Tuning a nanobody against a DUF4430 domain-containing protein

The surface this nanobody covers on its target, a DUF4430 domain-containing protein from the TACK group, is built from several strands, a short helical turn and neighboring loops. It mixes aromatic side chains with acidic groups and exposed backbone. Every structure and outcome here is computed, and none comes from an experiment.

The target sequence: MDNRLIKILLVSFMIWSVASTTALAYYYSLYIDIDRKYIELENTVNEYQGTIDDLQNVVSNLRGTLSNINSSYQELLQNYSEALNKLSALLRGGYVNIVIDFGNGTRLFYKFLVVIDENNTVFDLLVATGLSLDYTEYPEFNDVFINCIGGVCGQQTGDRSGLYWLLYVNTEPSAYGAMQSKVYGGDLVEWRYEEVTW

The starting nanobody, 122 residues long: QVQLQESGGGLVQAGDSLRLSCTTSGSISSFSYMGWFRQAPGEEREFGASITSGGSTNYADSVKGRFTISRDNAKNTVYLQMNSLKAEDTAVYYCAAYNMRGFNPRTRKKYWGQGTQVTVSS

Structure prediction before any mutation:
């Protein structure tokens, strides 16, 4: 074989060997970089998932606590009403507490003395507050629907929602308007400006 | 949709008694008030009697002592017992219902039945 041909073959083989090795090193470098970025992203996703789980547990615990507080509050209101009723029996009457809750943190408190042998209604006591009132009369039922208290009026806020004055007697919704809701010593009367849906 | 159906109207003699019934498509305990109105020919509809969900009654002066309103929650029915009928009681009698906690503005009106004719001959 020609000695010149052998040298050409050796140089060609060395060039090919260097090019192939360089290409492998380059692809290996890209693989390592991509793999590192994937691991970093996976760790970030796992960290966020752990944070989500922790926050979900906090929300669940807060919901349980809120439920317990609400139950205790309702029990306290009931016990307060019962205590006032017992006192009223001893005094042949007693005090009625009225709360006007505007739903924005503003509340007005009134306390009125009633006696057993008077037929006092929620409407009588609402008038006695001196607040401005607007109401719709139903003479055939001897009752009224309260539209406005203190210049704050019922209003529709959506197709099936609105803000209205709701009457509660001893924490229970009243089925009647203000003139047919009788009051006795120890009663708690609440007027709540609340959003309702239908 | 609330539906009210009256029954029991008819022709009677003066001094007779008649009982009207009003049956609702829903529970009558869901209404704060139910009652009876009447309309004589050429007259405006006038109040006759009402009853609350708690059983309290109210009567127009013209029918006090002669008419009695009552309710049967199990049958979803309100009754008007009319005694000592007079010719002036001749009218179409309408059942009405009202819910004080009905907050839909379009339905926060009195619900009316179709009416039943009561005719009292002398």
């Amino acid at each position: 074989m020609d000695n010149r041909l052998i040298k050409i073959l050796l140089v060609s083989f060395m060039i090919w060997s260097v090019a192939s090795t360089t290409a492998l090193a380059y692809y290996y470098s890209l693989y390592i970089d991509i793999d590192r970025k994937y691991i970093e992203l996976e760790n970030t996703v796992n960290e966020y998932q752990g944070t989500i789980d922790d926050l979900q547990n906090v929300v669940s615990n807060l919901r349980g606590t809120l439920s317990n507080i609400n139950s205790s509050y309702q029990e306290l209101l009931q016990n307060y009403s019962e205590a006032l009723n017992k006192l009223s029996a001893l005094l042949r009457g007693g005090y009625v507490n009225i709360v006007i809750d505007f739903g924005n943190g503003t509340r007005l408190f009134y306390k009125f003395l009633v006696v057993i042998d008077e037929n006092n209604t929620v409407f009588d006591l609402l008038v006695a507050t001196g607040l401005s009132l607007d109401y719709t009369e139903y003479p055939e039922f001897n009752d009224v629907f309260i539209n406005c208290i203190g210049g704050v009026c019922g209003q529709q806020t959506g197709d099936r929602s609105g803000l209205y004055w709701l009457l509660y007697v001893n924490t229970e919704p009243s089925a009647y308007g203000a003139m047919q809701s009788k009051v006795y010593g120890g009663d708690l009367v609440e007027w709540r400006y609340e959003e309702v849906t239908w | 949709q609330v539906q009210l159906q009256e029954s029991g109207g008819g022709l009677v003699q003066a001094g007779d008694s008649l009982r009207l019934s009003c049956t609702t498509s829903g529970s009558i305990s869901s209404f704060s008030y139910m009652g009876w109105f009447r309309q004589a020919p050429g007259e405006e509809r006038e109040f006759g009697a009402s009853i609350t969900s708690g059983g309290s009654t109210n009567y127009a002066d013209s029918v006090k002592g002669r008419f009695t309103i009552s309710r049967d929650n199990a049958k979803n029915t309100v009754y008007l017992q009319m005694n000592s009928l007079k010719a002036e009681d001749t009218a179409v009698y309408y059942c009405a219902a009202y819910n004080m906690r009905g907050f839909n503005p379009r339905t926060r009106k009195k619900y009316w039945g179709q009416g039943t004719q009561v005719t009292v001959s002398s």

Numbering runs sequentially along each chain, not by an antibody scheme. Each design makes one edit to the incumbent, the best design so far, and is compared with it.

Does S53K, in CDR2, make the binder stick better to the target? No, predicted binding stays roughly where it was. Serine hydrogen-bonds to target Y176, whereas lysine rests against it, and binder R108 gains a hydrogen bond to target Y138. The exchange appears even, and the starting design remains the incumbent.

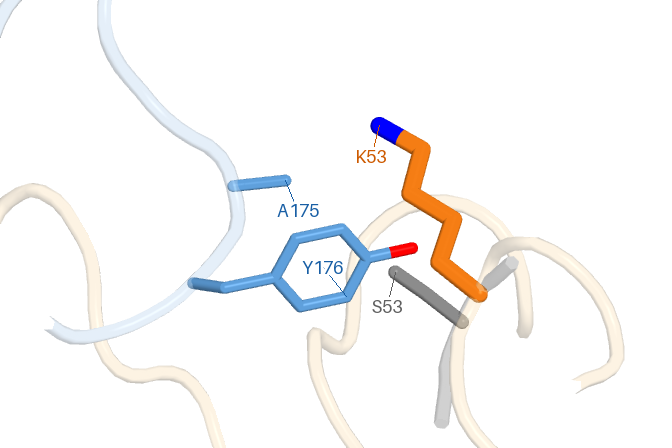
S53K is shown near target A175 and Y176, with the old side chain gray, the new one orange and target residues blue. Only one of the repeated predictions is pictured each time, with dashes for its possible hydrogen bonds; the description keeps to bonds found in a majority of the models.

True or false: R101G, in CDR3, would favor binding? False; binding is predicted to be about the same. Arginine hydrogen-bonds to the backbone of target L167 and lies against P173, while glycine only grazes target S174 and A175. Binder P105 picks up contact with target Y164, which may offset the loss. The edit is not kept.

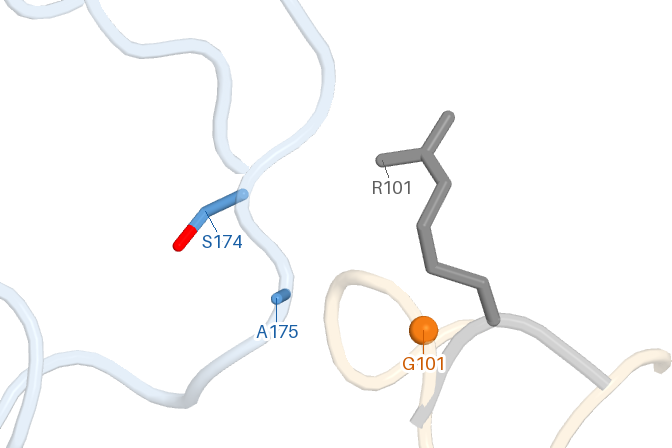
R101G is shown near target S174 and A175, with the old binder laid onto the new pose.

Will the target be bound less tightly after S50R, in CDR2? Yes, less tightly, by prediction. Serine hydrogen-bonds to the backbone of target E140 and sits against F141. With arginine the binder cannot be placed reliably, so its new contacts are unknown. A long, charged side chain plausibly crowds this spot, and serine stays.

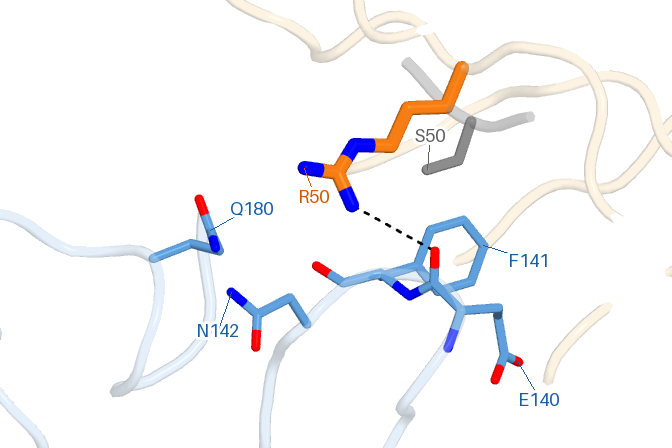
S50R is shown with target E140, F141, N142 and Q180.

Does N104W, in CDR3, give the binder a better grip? No, computed binding hardly moves. Asparagine touches target W198, and tryptophan reaches Y164, L166 and V196 as well. Binder F103, P105 and R108 also gain contacts, with target L167, Y164 and Y138 respectively. The added contacts do not explain the flat result, and the incumbent stands.

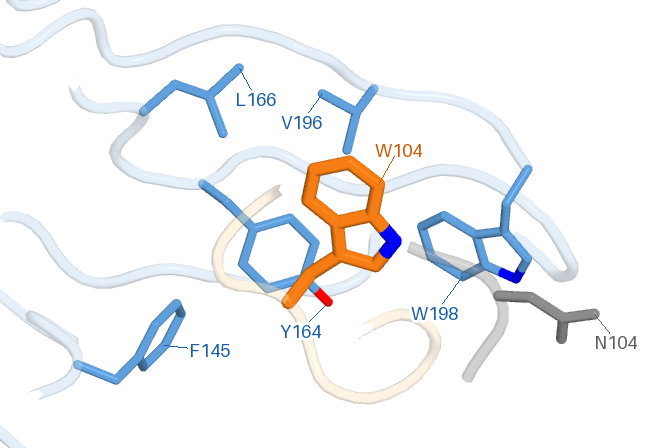
N104W is shown with target Y164, L166, V196 and W198, with the old binder laid onto the new pose.

True or false: Y33L, in CDR1, would favor binding? False; it is predicted to disfavor it. Tyrosine fits against target F141, D143 and Q180 and hydrogen-bonds to D143. Leucine leaves the binding arrangement uncertain, perhaps because a branched side chain cannot stand in for a flat ring. The edit is dropped.

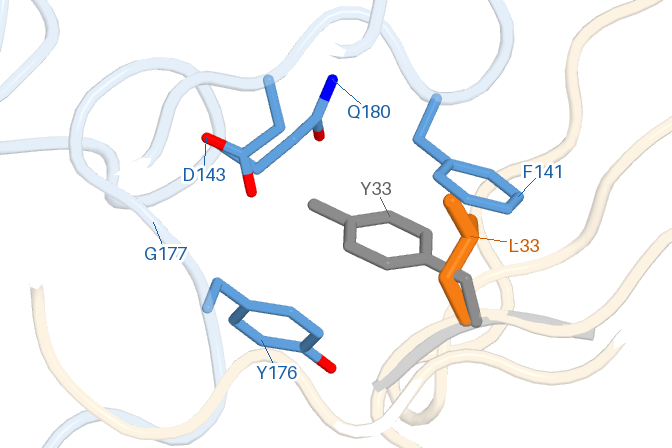
Y33L is laid onto the earlier design's pose, near target F141, D143, Y176 and Q180.

Will the target be held less tightly after R101N? Yes, the predicted hold is weaker, and arginine stays. Its contacts with target L167 and P173 give way to a complex too uncertain to interpret. Losing arginine cannot be the whole reason, since glycine is tolerated here. Asparagine may carry a cost of its own, which the contacts do not reveal.

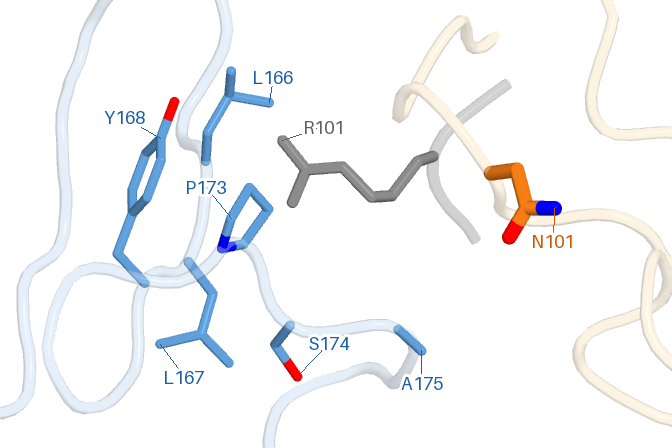
R101N is shown with target L167, P173, S174 and A175.

Does Y33K make the binder stick better? No, it makes predicted binding worse, and it is discarded. No dependable placement emerges once the ring against target F141, D143 and Q180 is gone. Lysine could in principle pair with the acidic D143, but charge seems a poor substitute for ring packing.

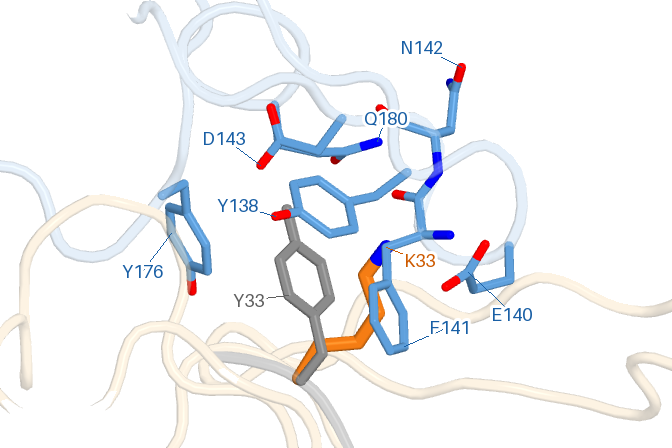
Y33K is laid onto the earlier design's pose, near target E140, F141, D143 and Q180.

True or false: N58G, in CDR2, would favor binding? False; it is expected to weaken it. Asparagine hydrogen-bonds to the backbone of target E140, and glycine has no side chain to do so. The variant's position is unresolved, so the lost bond and added flexibility are only possible causes. Asparagine stays.

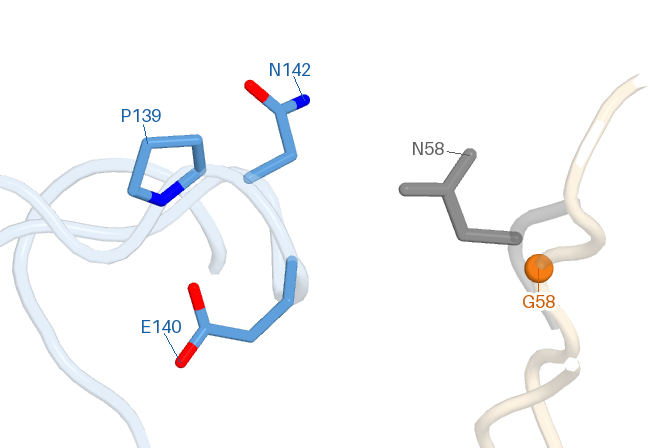
N58G is shown with target P139, E140 and N142.

Will the target be bound less tightly after Y33G? Yes, modelled binding is weaker. Glycine removes the whole side chain that meets target F141, D143 and Q180, probably leaving a gap, though there is no trustworthy structure to check. The starting design is still the incumbent.

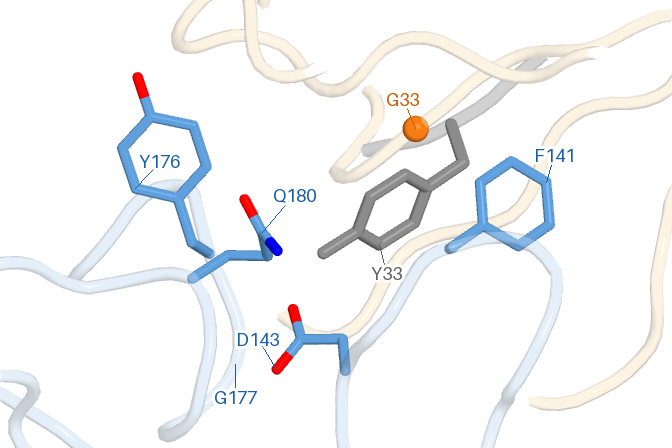
Y33G is shown with target F141, D143, Y176 and Q180.

Does F103H, in CDR3, make the binder stick better? Yes, it greatly improves predicted binding. Phenylalanine lies on target F145, Y164 and L166. Histidine keeps F145 and L166, reaches target I146, L167 and W191, and hydrogen-bonds to the backbone of I146 and W165. Its ring nitrogens can satisfy backbone groups amid nonpolar side chains, which is the likely advantage.

The surrounding loop gains too: binder G102 forms a backbone-to-backbone hydrogen bond with target L167, while binder N104 and P105 meet target L166 and Y164 respectively. The F103H design becomes the incumbent.

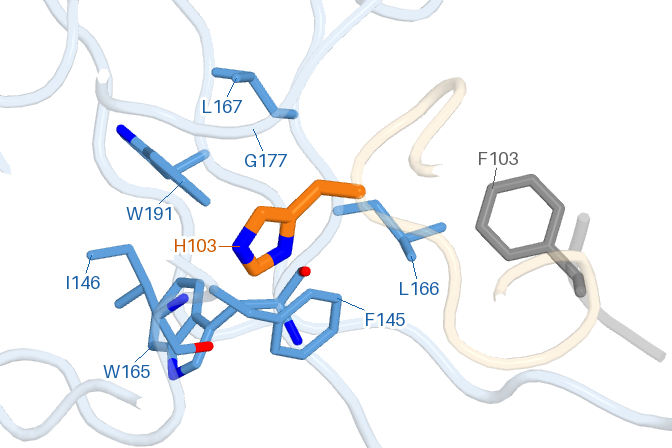
F103H is shown with target F145, I146, W165, L166, L167 and W191, with the old binder laid onto the new pose.

True or false: relative to this incumbent, M100L in CDR3 would favor binding? False; the prediction is weaker binding. Methionine touches target Y138, D143, Y176 and G177. Leucine keeps all but Y138, and binder R106 loses contact with target T197. The longer, unbranched methionine seems to span this surface better, and it stays.

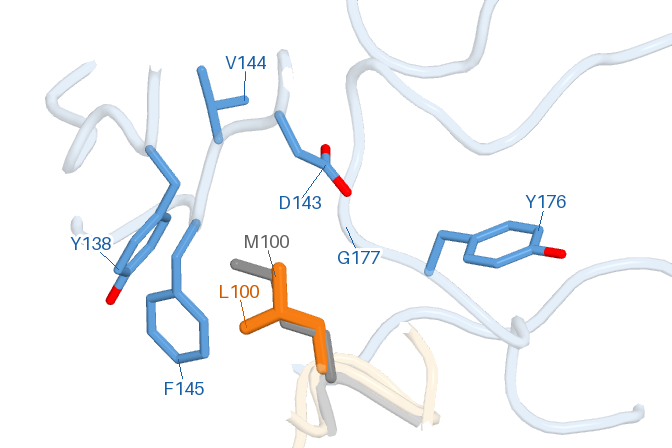
M100L is shown with target Y138, D143, Y176 and G177.

Will the target be bound less tightly after Y33F? No, more tightly, by prediction. Both rings lie against target F141, D143, Y176 and Q180, but phenylalanine gives up the hydrogen bond to D143. Elsewhere, binder M100 gains target V144 and binder R106 loses its packing against target T197.

Together with the leucine, lysine and glycine results, this suggests that the ring is what matters. The hydroxyl may cost more to strip of water than its bond repays. The incumbent now carries Y33F/F103H.

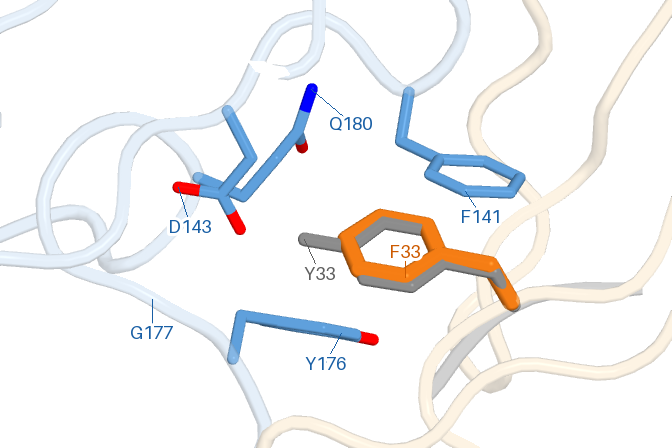
Y33F is shown with target F141, D143, Y176 and Q180.

Does H103F, restoring the original residue, make this binder stick better? No, it makes predicted binding far worse. Phenylalanine cannot form histidine's hydrogen bonds to the backbone of target I146 and W165, and the variant settles into no reliable arrangement. This supports the idea that the site needs a polar ring. Histidine stays.

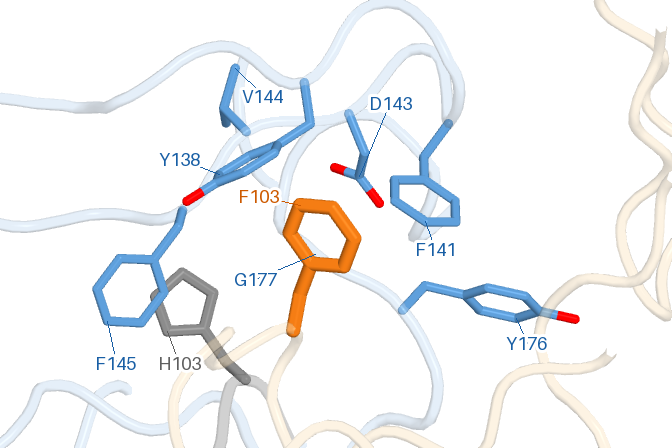
H103F is shown with target Y138, F141, D143, F145 and Y176.

True or false: R108M, in CDR3, would favor binding? True, according to the prediction. Both side chains rest on target F145. Binder N104 gains target V196, while binder M100 loses target Y138 and V144, so the contacts offer no clear explanation. Methionine may cover the aromatic ring without the cost of partly burying a charge. The incumbent becomes Y33F/F103H/R108M.

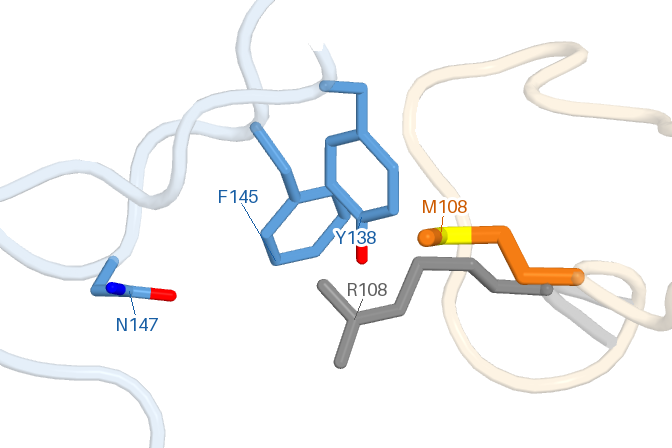
R108M is shown with target Y138, F145 and N147.

With binder M108 in place, will the target be bound less tightly after H103F? Yes, predicted binding is far weaker. Histidine sits among target F145, I146, L166, L167 and W191, anchored to the backbone. With phenylalanine the binder adopts a different pose, and the ring lies on target Y138, F141, D143, V144, F145 and G177. Histidine's hydrogen bonds thus seem to help position the binder, and the edit is rejected.

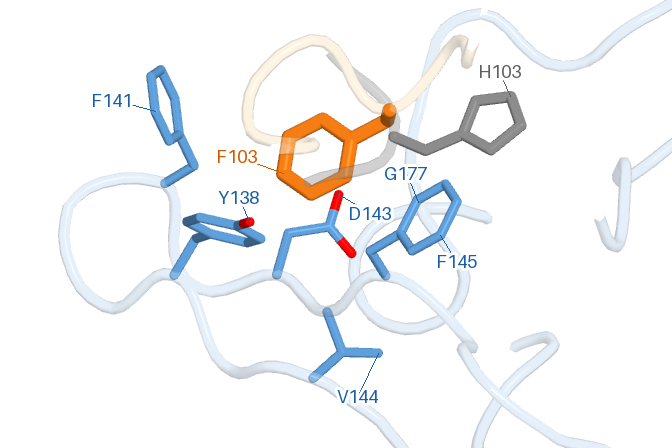
H103F is shown with target Y138, F141, D143, V144 and F145, with the old binder laid onto the new pose.

The best design overall is Y33F/F103H/R108M. It is predicted to bind far better than the start, with a confidently modelled interface.

Its sequence: QVQLQESGGGLVQAGDSLRLSCTTSGSISSFSFMGWFRQAPGEEREFGASITSGGSTNYADSVKGRFTISRDNAKNTVYLQMNSLKAEDTAVYYCAAYNMRGHNPRTMKKYWGQGTQVTVSS

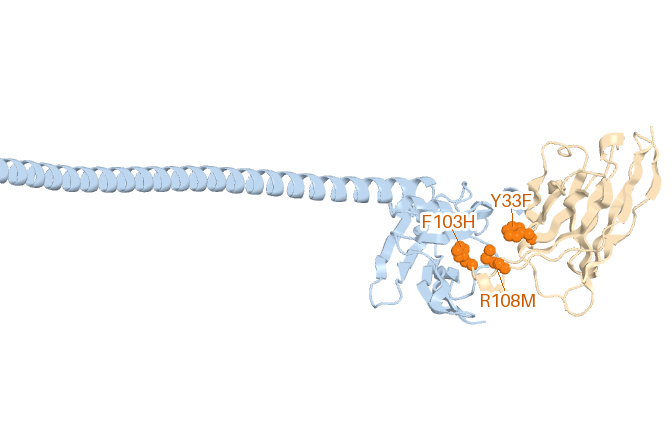
The whole final complex is shown with the target pale blue, the binder pale orange and the side chains that differ from the start as orange spheres.

So what does this target want from a binder? Above all, the predictions favor histidine at binder position 103, a ring that packs among nonpolar residues while hydrogen-bonding to the backbone of target I146 and W165. They favor an aromatic ring at binder position 33, phenylalanine over tyrosine, against target F141 and Y176. They also favor methionine at binder positions 100 and 108, around target F145, and the small polar binder residues S50 and N58, which hold the backbone of target E140.

The predictions argue against phenylalanine at 103, leucine, lysine or glycine at 33, arginine at 50, glycine at 58, leucine at 100 and asparagine at 101. Lysine at 53, glycine at 101 and tryptophan at 104 bring no predicted gain to the starting binder. On this surface, the predictions reward side chains that match the local chemistry more than those that simply touch more of it.